# Side-chain swaps in a nanobody against a DprA winged helix domain

The starting design is a 120-residue nanobody modelled against a DprA winged helix domain-containing protein from Nitrospirota. It lies across the target's helices, with CDR3 reaching over to a neighbouring strand.

Target sequence: MNIRQDERDDASMSNRRLLELLRERGPQTLDHLCAISELGWSQVLLAVDRLSRTREVVLHLIGPCEYHVSLTGADR

Starting nanobody: QVQLVESGGGVVQPGRSLRLSCAASGFTDGVVQSGWYRQAPGKQRELVASIMHSIGKLNYADSVKGRFTISRDNSKNTMYLQMNSLKPEDTAVYYCATFRVSDHTLEVYWGQGTQVTVSS

Backbone model:
């Protein structure tokens, strides 16, 4: 996949912002992460997609359609 | 097998309406968000409308608020985008997308796209 410079810069910033939030606040529900982030719902979901594929974050089911997002190795 | 198939695109005059459909199959659980994205030639794919399934929250791009409505028929496993008051700038390939959690990973799935062209 070709990643244009502007897309790479946006993705890198979104990833860092999300990791900082999780480091600062601990595990968050996916819904709450979208609510407290300045990135917007779409950018949060795309960042979690990327970070979970690289094993930097993990998702755990905690209820019907409700997931916790946490830093890998820092969950629980 | 997870599949998303869009339909309902076409060529219409400004001010007219279209309704897009997105039929989903192969999803068993873990779907957290579904939505519509669009991509015009030479531009990046952008969010049009989405549904956050946990609480049923709808989101719209500013450029389509008041004109487009996203909805879902769970009995048909189908998501819709009602597009009213269409403008030439709405011309794009429209994609449905679904975000699903599987094996502790959030994954996005895309349909193949349906063309919407608004021209006089």
């Amino acid at each position: 996949m070709n990643i244009r410079q502007d897309e790479r810069d946006d993705a890198s910033m979104s990833n860092r912002r999300l990791l900082e939030l999780l480091r600062e606040r601990g595990p968050q529900t996916l819904d709450h992460l979208c609510a407290i982030s300045e990135l917007g719902w779409s950018q949060v979901l795309l960042a979690v997609d990327r970070l979970s594929r690289t094993r930097e974050v993990v998702l755990h089911l905690i209820g019907p359609c409700e997931y916790h997002v946490s830093l890998t190795g820092a969950d629980r | 097998q997870v599949q998303l198939v869009e339909s309902g695109g076409g060529v219409v005059q400004p001010g007219r309406s279209l309704r897009l459909s997105c039929a989903a199959s192969g999803f068993t659980d873990g779907v957290v968000q579904s939505g519509w994205y669009r991509q015009a030639p030479g531009k990046q794919r952008e969010l049009v409308a989405s549904i956050m399934h946990s609480i049923g929250k709808l989101n719209y791009a500013d450029s389509v608020k008041g004109r487009f409505t996203i909805s879902r028929d769970n009995s048909k496993n189908t998501m819709y985008l009602q597009m009213n008051s269409l403008k030439p700038e709405d011309t794009a390939v429209y994609y449905c997308a679904t975000f699903r959690v599987s094996d502790h990973t959030l994954e996005v799935y895309w349909g193949q796209g349906t063309q919407v062209t608004v021209s006089s």

Numbering is sequential along each chain and follows no antibody scheme. In CDR3, F99 rests on target L45 and L46, H104 pairs with the backbone of target L59, and L106 sits among target L45, V48, D49 and L59. CDR1 places V32 against target L30 and Y67, and Q33 against target L45. In CDR2, M52 meets target D31 and W41, while S54 hydrogen-bonds to that same D31.

All structures and outcomes here are computed, and none has been checked by experiment. Each variant is compared with the parent, meaning the best design so far.

## E107R

Assuming the binder acquires E107R, the complex is predicted to be more stable. The CDR3 glutamate only grazes target D49, whereas arginine lies against target R53. That brings like charges together, so the added packing, or the removal of an acid near D49, presumably outweighs the repulsion. E107R is carried forward.

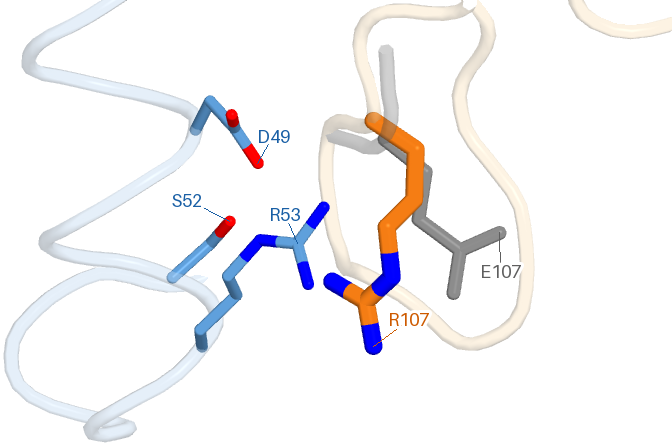
E107R with target D49, S52 and R53, showing the old side chain in gray, the new one in orange and the target's residues in blue. The close-ups each come from a single predicted structure, whose polar contacts are dashed; the discussion ignores those that don't recur across predictions.

## F99L and L106I

Together, F99L and L106I are predicted to impair binding severely. In the parent, these CDR3 residues cover a largely hydrophobic surface that includes target L45, L46, V48 and L59. The variant cannot be placed reliably, so there are no new contacts to inspect. Both swaps preserve hydrophobicity, which suggests that shape matters, though neither can be blamed individually. The parent stays.

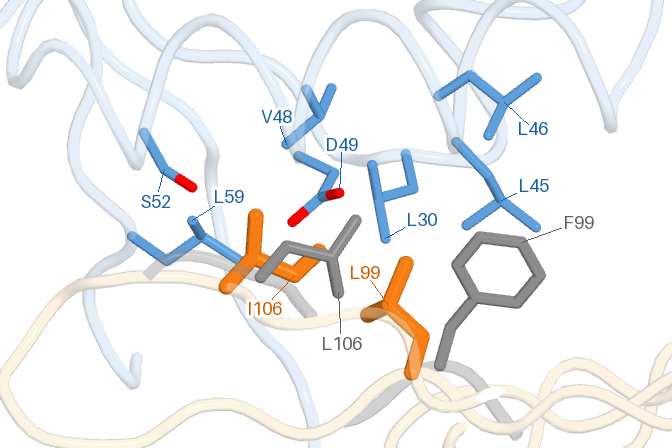
F99L and L106I with target L45, L46, V48 and L59.

## D29S

Compared with the parent, D29S produces about equivalent predicted binding. Neither aspartate nor serine keeps a lasting contact with the target from this CDR1 position. Elsewhere, binder V108 comes to rest on target D49, with no evident benefit. The swap is not kept.

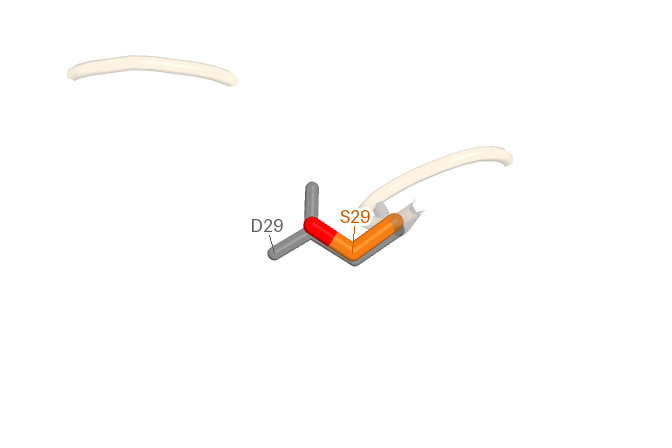
D29S, with no target residue near enough to draw.

## V31I

With V31I, the binder's predicted affinity holds steady. Valine here in CDR1 just brushes target C65, and isoleucine does the same. The extra methyl group apparently finds little to bury itself against, and the parent keeps valine.

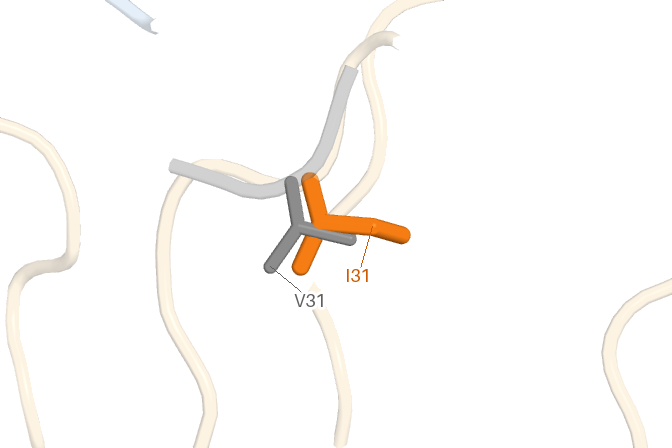
V31I, with no target residue close enough to show.

## V101I and L106I

If the binder takes on V101I and L106I, the complex is expected to be far less stable. In the parent, both CDR3 side chains touch target L59, and V101 also meets target Y67. No dependable arrangement emerges for the variant. L106I has now appeared in two badly performing pairs, making it a suspect, but neither pair isolates it. Both swaps are dropped.

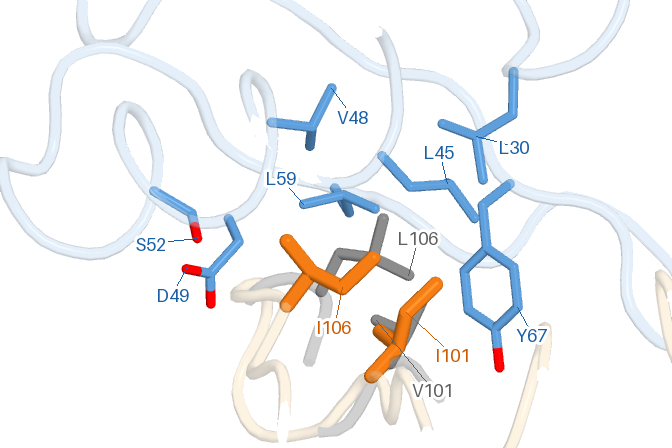
V101I and L106I with target L45, V48, L59 and Y67.

## L106W

L106W on its own is predicted to weaken binding a great deal. The parent's leucine nestles between target L59 and the helix carrying L45, V48 and D49, while its backbone hydrogen-bonds to target S52. With tryptophan, the binder's position becomes uncertain. A reasonable inference is that the indole is too bulky for this recess, and leucine stays.

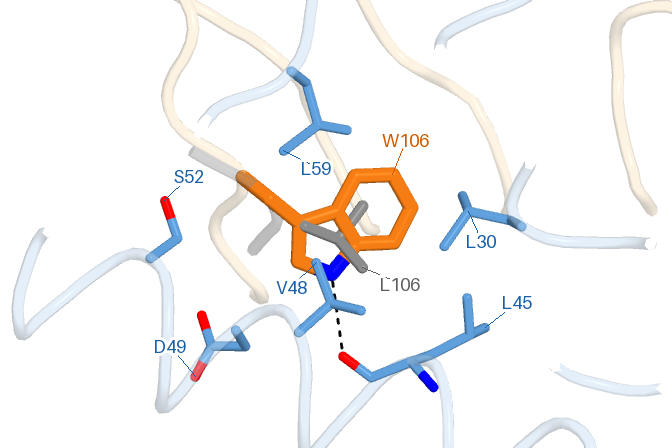
L106W with target L45, V48, D49, S52 and L59.

## V32F and H104W

Set against the parent, V32F with H104W gives looser predicted binding. In CDR1, F32 keeps valine's contacts with target L30 and Y67 and adds D31 and L45. In CDR3, W104 retains the backbone pairing with target L59 and leans on target H60, but lacks histidine's side-chain hydrogen bond to the L59 backbone. Binder L106 also loses touch with target D49.

Either crowding or the missing hydrogen bond could outweigh the new packing. Neither swap is kept.

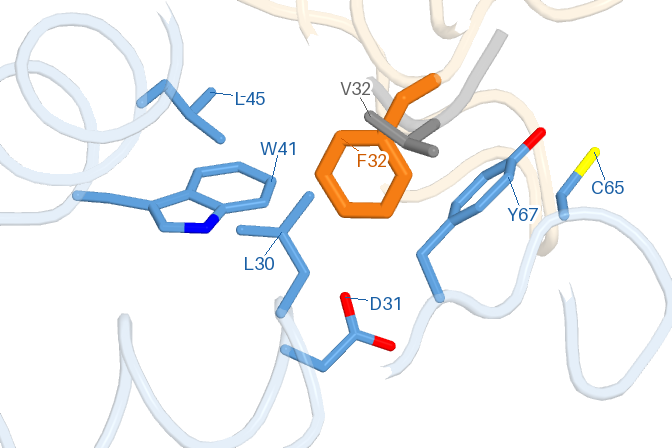
V32F with target L30, D31, L45 and Y67.

## H53M and I55S

When the binder is modified through H53M and I55S, its predicted affinity rises. Neither original CDR2 residue engages the target consistently. Afterwards, M53 lies against C65 in a target loop, while S55 remains free. A flexible, nonpolar methionine suits a cysteine neighbour and may explain the gain, although a contribution from I55S cannot be excluded. Both swaps enter the parent.

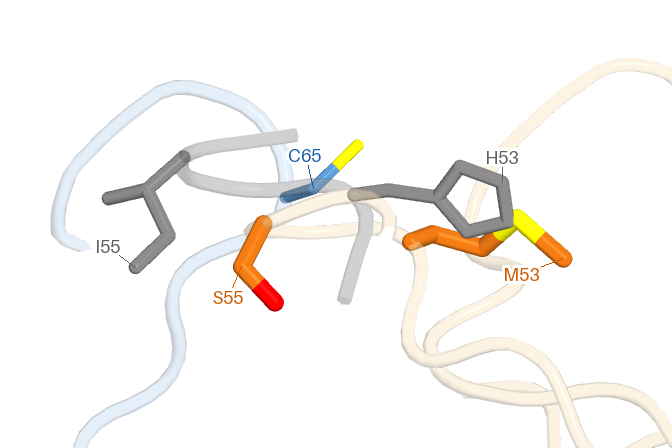
H53M and I55S with target C65.

## Q33G and L106N

Should the binder acquire Q33G and L106N, the modelled complex becomes far less stable. Glycine removes the CDR1 side chain resting on target L45, and asparagine puts a polar amide where leucine meets target L45, V48 and L59. The variant has no trustworthy placement. Burying an amide among nonpolar groups is usually costly, but this pair alone cannot separate the effects. The parent is unchanged.

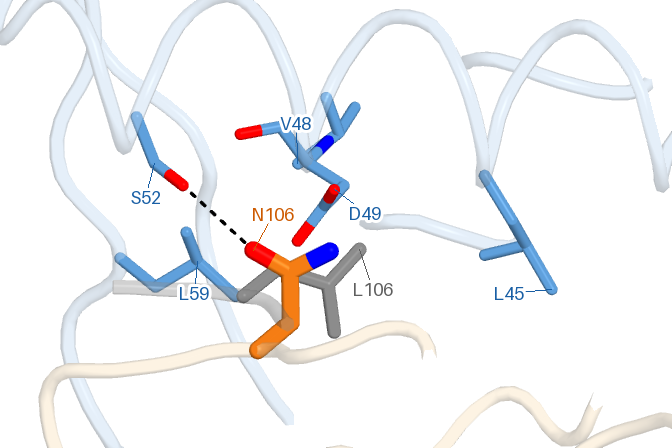
L106N with target L45, V48, D49, S52 and L59.

## Q33G

Q33G alone is predicted to improve binding by a wide margin. Glycine gives up glutamine's contact with target L45 and only skims target W41. The gains appear around it: framework Y37 hydrogen-bonds to target S42, binder M52 reaches target L30, and binder F99 meets W41.

The likely reading is that glutamine holds the surfaces apart, and removing it lets them settle together. This also points to L106N as the damaging swap in the previous pair. Q33G is carried forward.

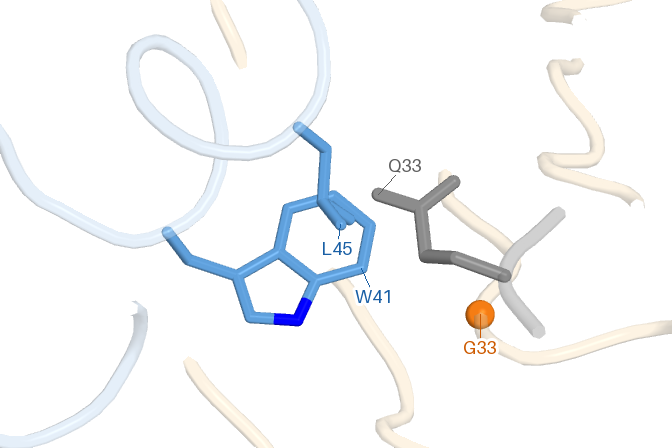
Q33G with target W41 and L45.

## G33M

Relative to the new parent, G33M produces looser computed binding. Methionine restores this position's contact with target L45, and binder N59 picks up target W41. However, binder L47 and S50 come away from W41, and binder M52 leaves target L30. As with glutamine, a long side chain seems to gain a local contact at its neighbours' expense. Glycine stays.

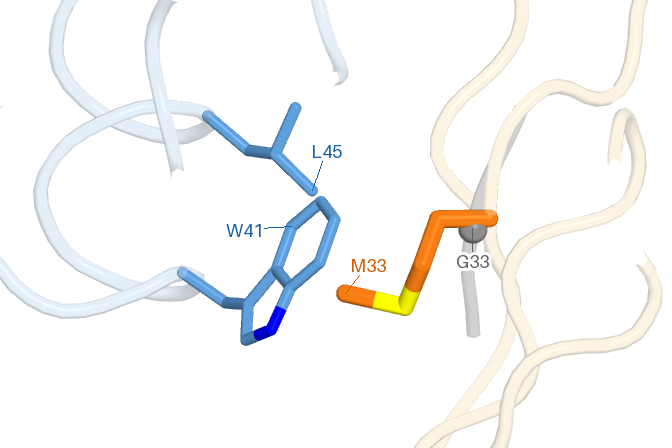
G33M with target W41 and L45.

## T105I

T105I leaves the binder's expected affinity about level. Threonine and isoleucine both rest against target S52 and R53 from this CDR3 position. Both are beta-branched, and the result suggests that threonine's hydroxyl is dispensable while extra hydrophobicity adds little. The parent retains threonine.

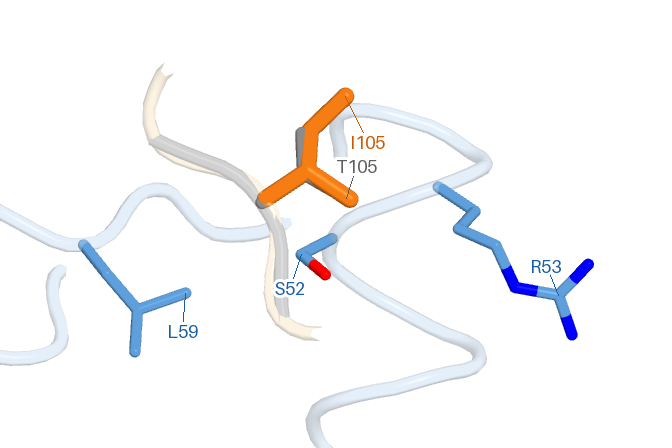
T105I with target S52, R53 and L59.

## L106V

Assuming the binder carries L106V, the complex is predicted to be much less stable. In the current parent, leucine contacts target V48, D49 and L59 and keeps its backbone hydrogen bond to target S52. The valine variant finds no convincing position. Being shorter and branched nearer the backbone, valine probably cannot fill the recess as leucine does. It is not kept.

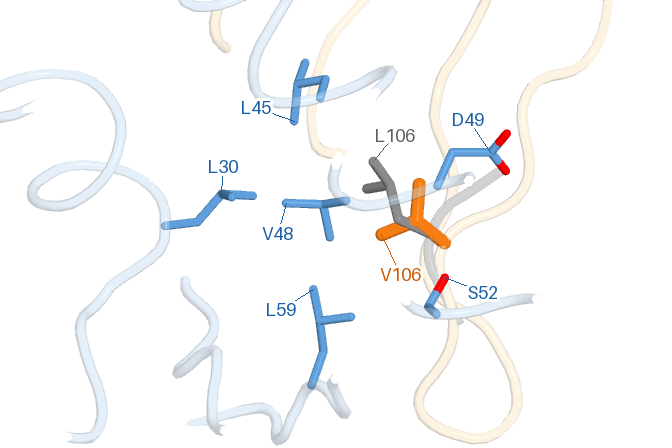
L106V with target V48, D49, S52 and L59.

## V32F and L106F

Combining V32F with L106F is expected to impair binding. F32 again adds target D31 and L45, while F106 keeps leucine's contacts and extends to target L30 and L45. Meanwhile CDR2 loses ground: M52 parts from target L30 and D31, and M53 from target C65.

Phenylalanine can therefore be accommodated at position 106 in this model, but the rings may together displace CDR2. The pair does not separate the two swaps, and neither is carried forward.

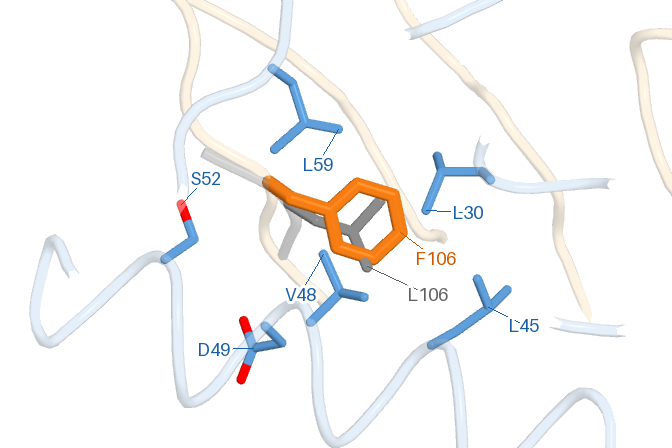
L106F with target L30, L45, V48 and L59.

## S54I and V101L

Next to the parent, S54I with V101L gives far looser predicted binding. In CDR2, S54 hydrogen-bonds to target D31 and touches C65, while V101 in CDR3 lies on target L59 and Y67. Isoleucine has no hydroxyl to offer the aspartate, and leucine needs more room than valine. Either could matter, but the variant's placement is too uncertain for contacts to tell. The parent stands.

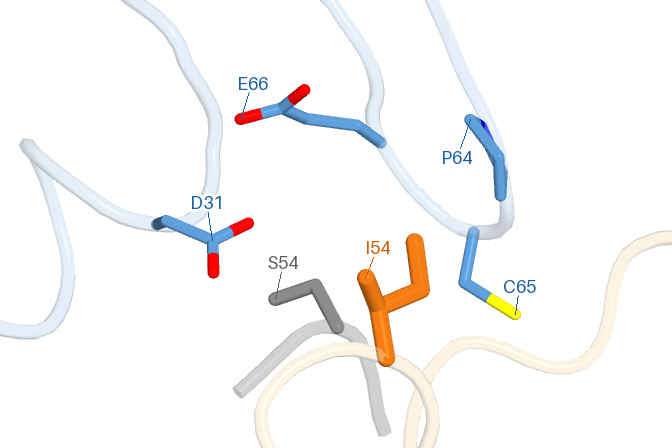
S54I laid onto the parent's pose, with target D31, P64, C65 and E66.

## S102A

After S102A, the binder's computed affinity is essentially unchanged. Although this CDR3 position is next to V101, neither serine nor alanine makes a persistent target contact, so losing the hydroxyl seems to cost nothing at the interface. The swap is not adopted.

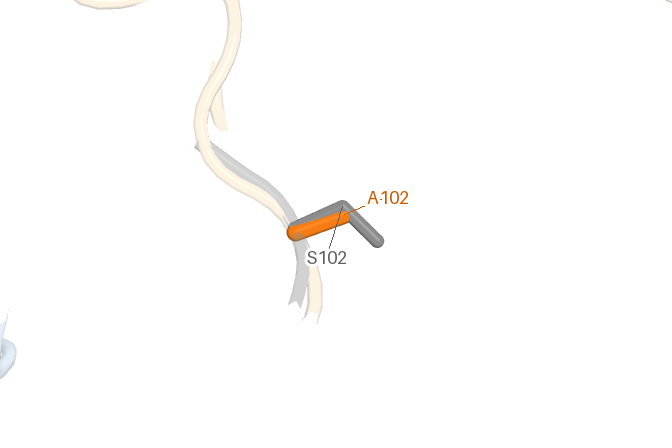
S102A, with no target residue within drawing range.

## The final design and what this target wants

The best design carries Q33G, H53M, I55S and E107R. It is predicted to bind far better than the start, and its interface is modelled with confidence.

Final nanobody: QVQLVESGGGVVQPGRSLRLSCAASGFTDGVVGSGWYRQAPGKQRELVASIMMSSGKLNYADSVKGRFTISRDNSKNTMYLQMNSLKPEDTAVYYCATFRVSDHTLRVYWGQGTQVTVSS

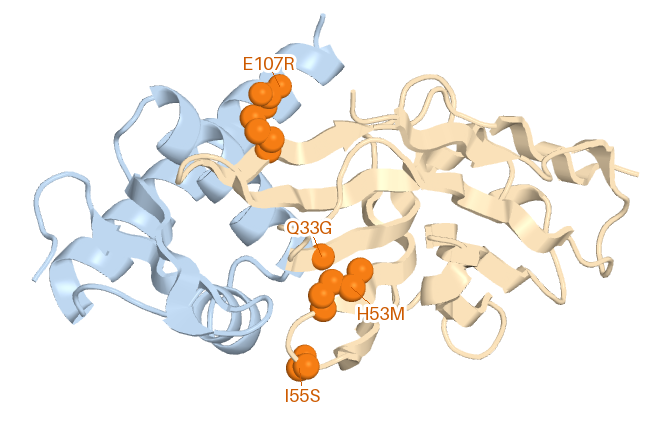
The whole final complex, with the target in pale blue, the binder in pale orange and the side chains that differ from the start as orange spheres.

The predictions favor a closely fitted hydrophobic CDR3, above all leucine at 106 against target V48, D49 and L59. Valine, tryptophan and asparagine are strongly disfavored there, while isoleucine and phenylalanine appear only in pairs that fare worse. The best design also keeps F99 on target W41, L45 and L46, V101 on target L59 and Y67, and H104 hydrogen-bonded to the target strand, though these positions are only varied alongside other swaps.

In CDR1, the predictions favor glycine at 33, which appears to let the surrounding binder residues close around target W41 and S42. Long side chains there are best avoided. Valine is the safer choice at 32, since both variants with phenylalanine lose out despite its extra contacts.

In CDR2, the favored combination has M52 on target L30, D31 and W41, M53 by target C65, a small hydrogen-bond donor at 54 facing D31, and serine at 55. Back in CDR3, arginine is preferred to glutamate at 107, even beside target R53. The swaps tried at binder positions 29, 31, 102 and 105 make little difference. Overall, the predictions favor side chains that let all the loops seat together over bulk that adds contacts in one spot.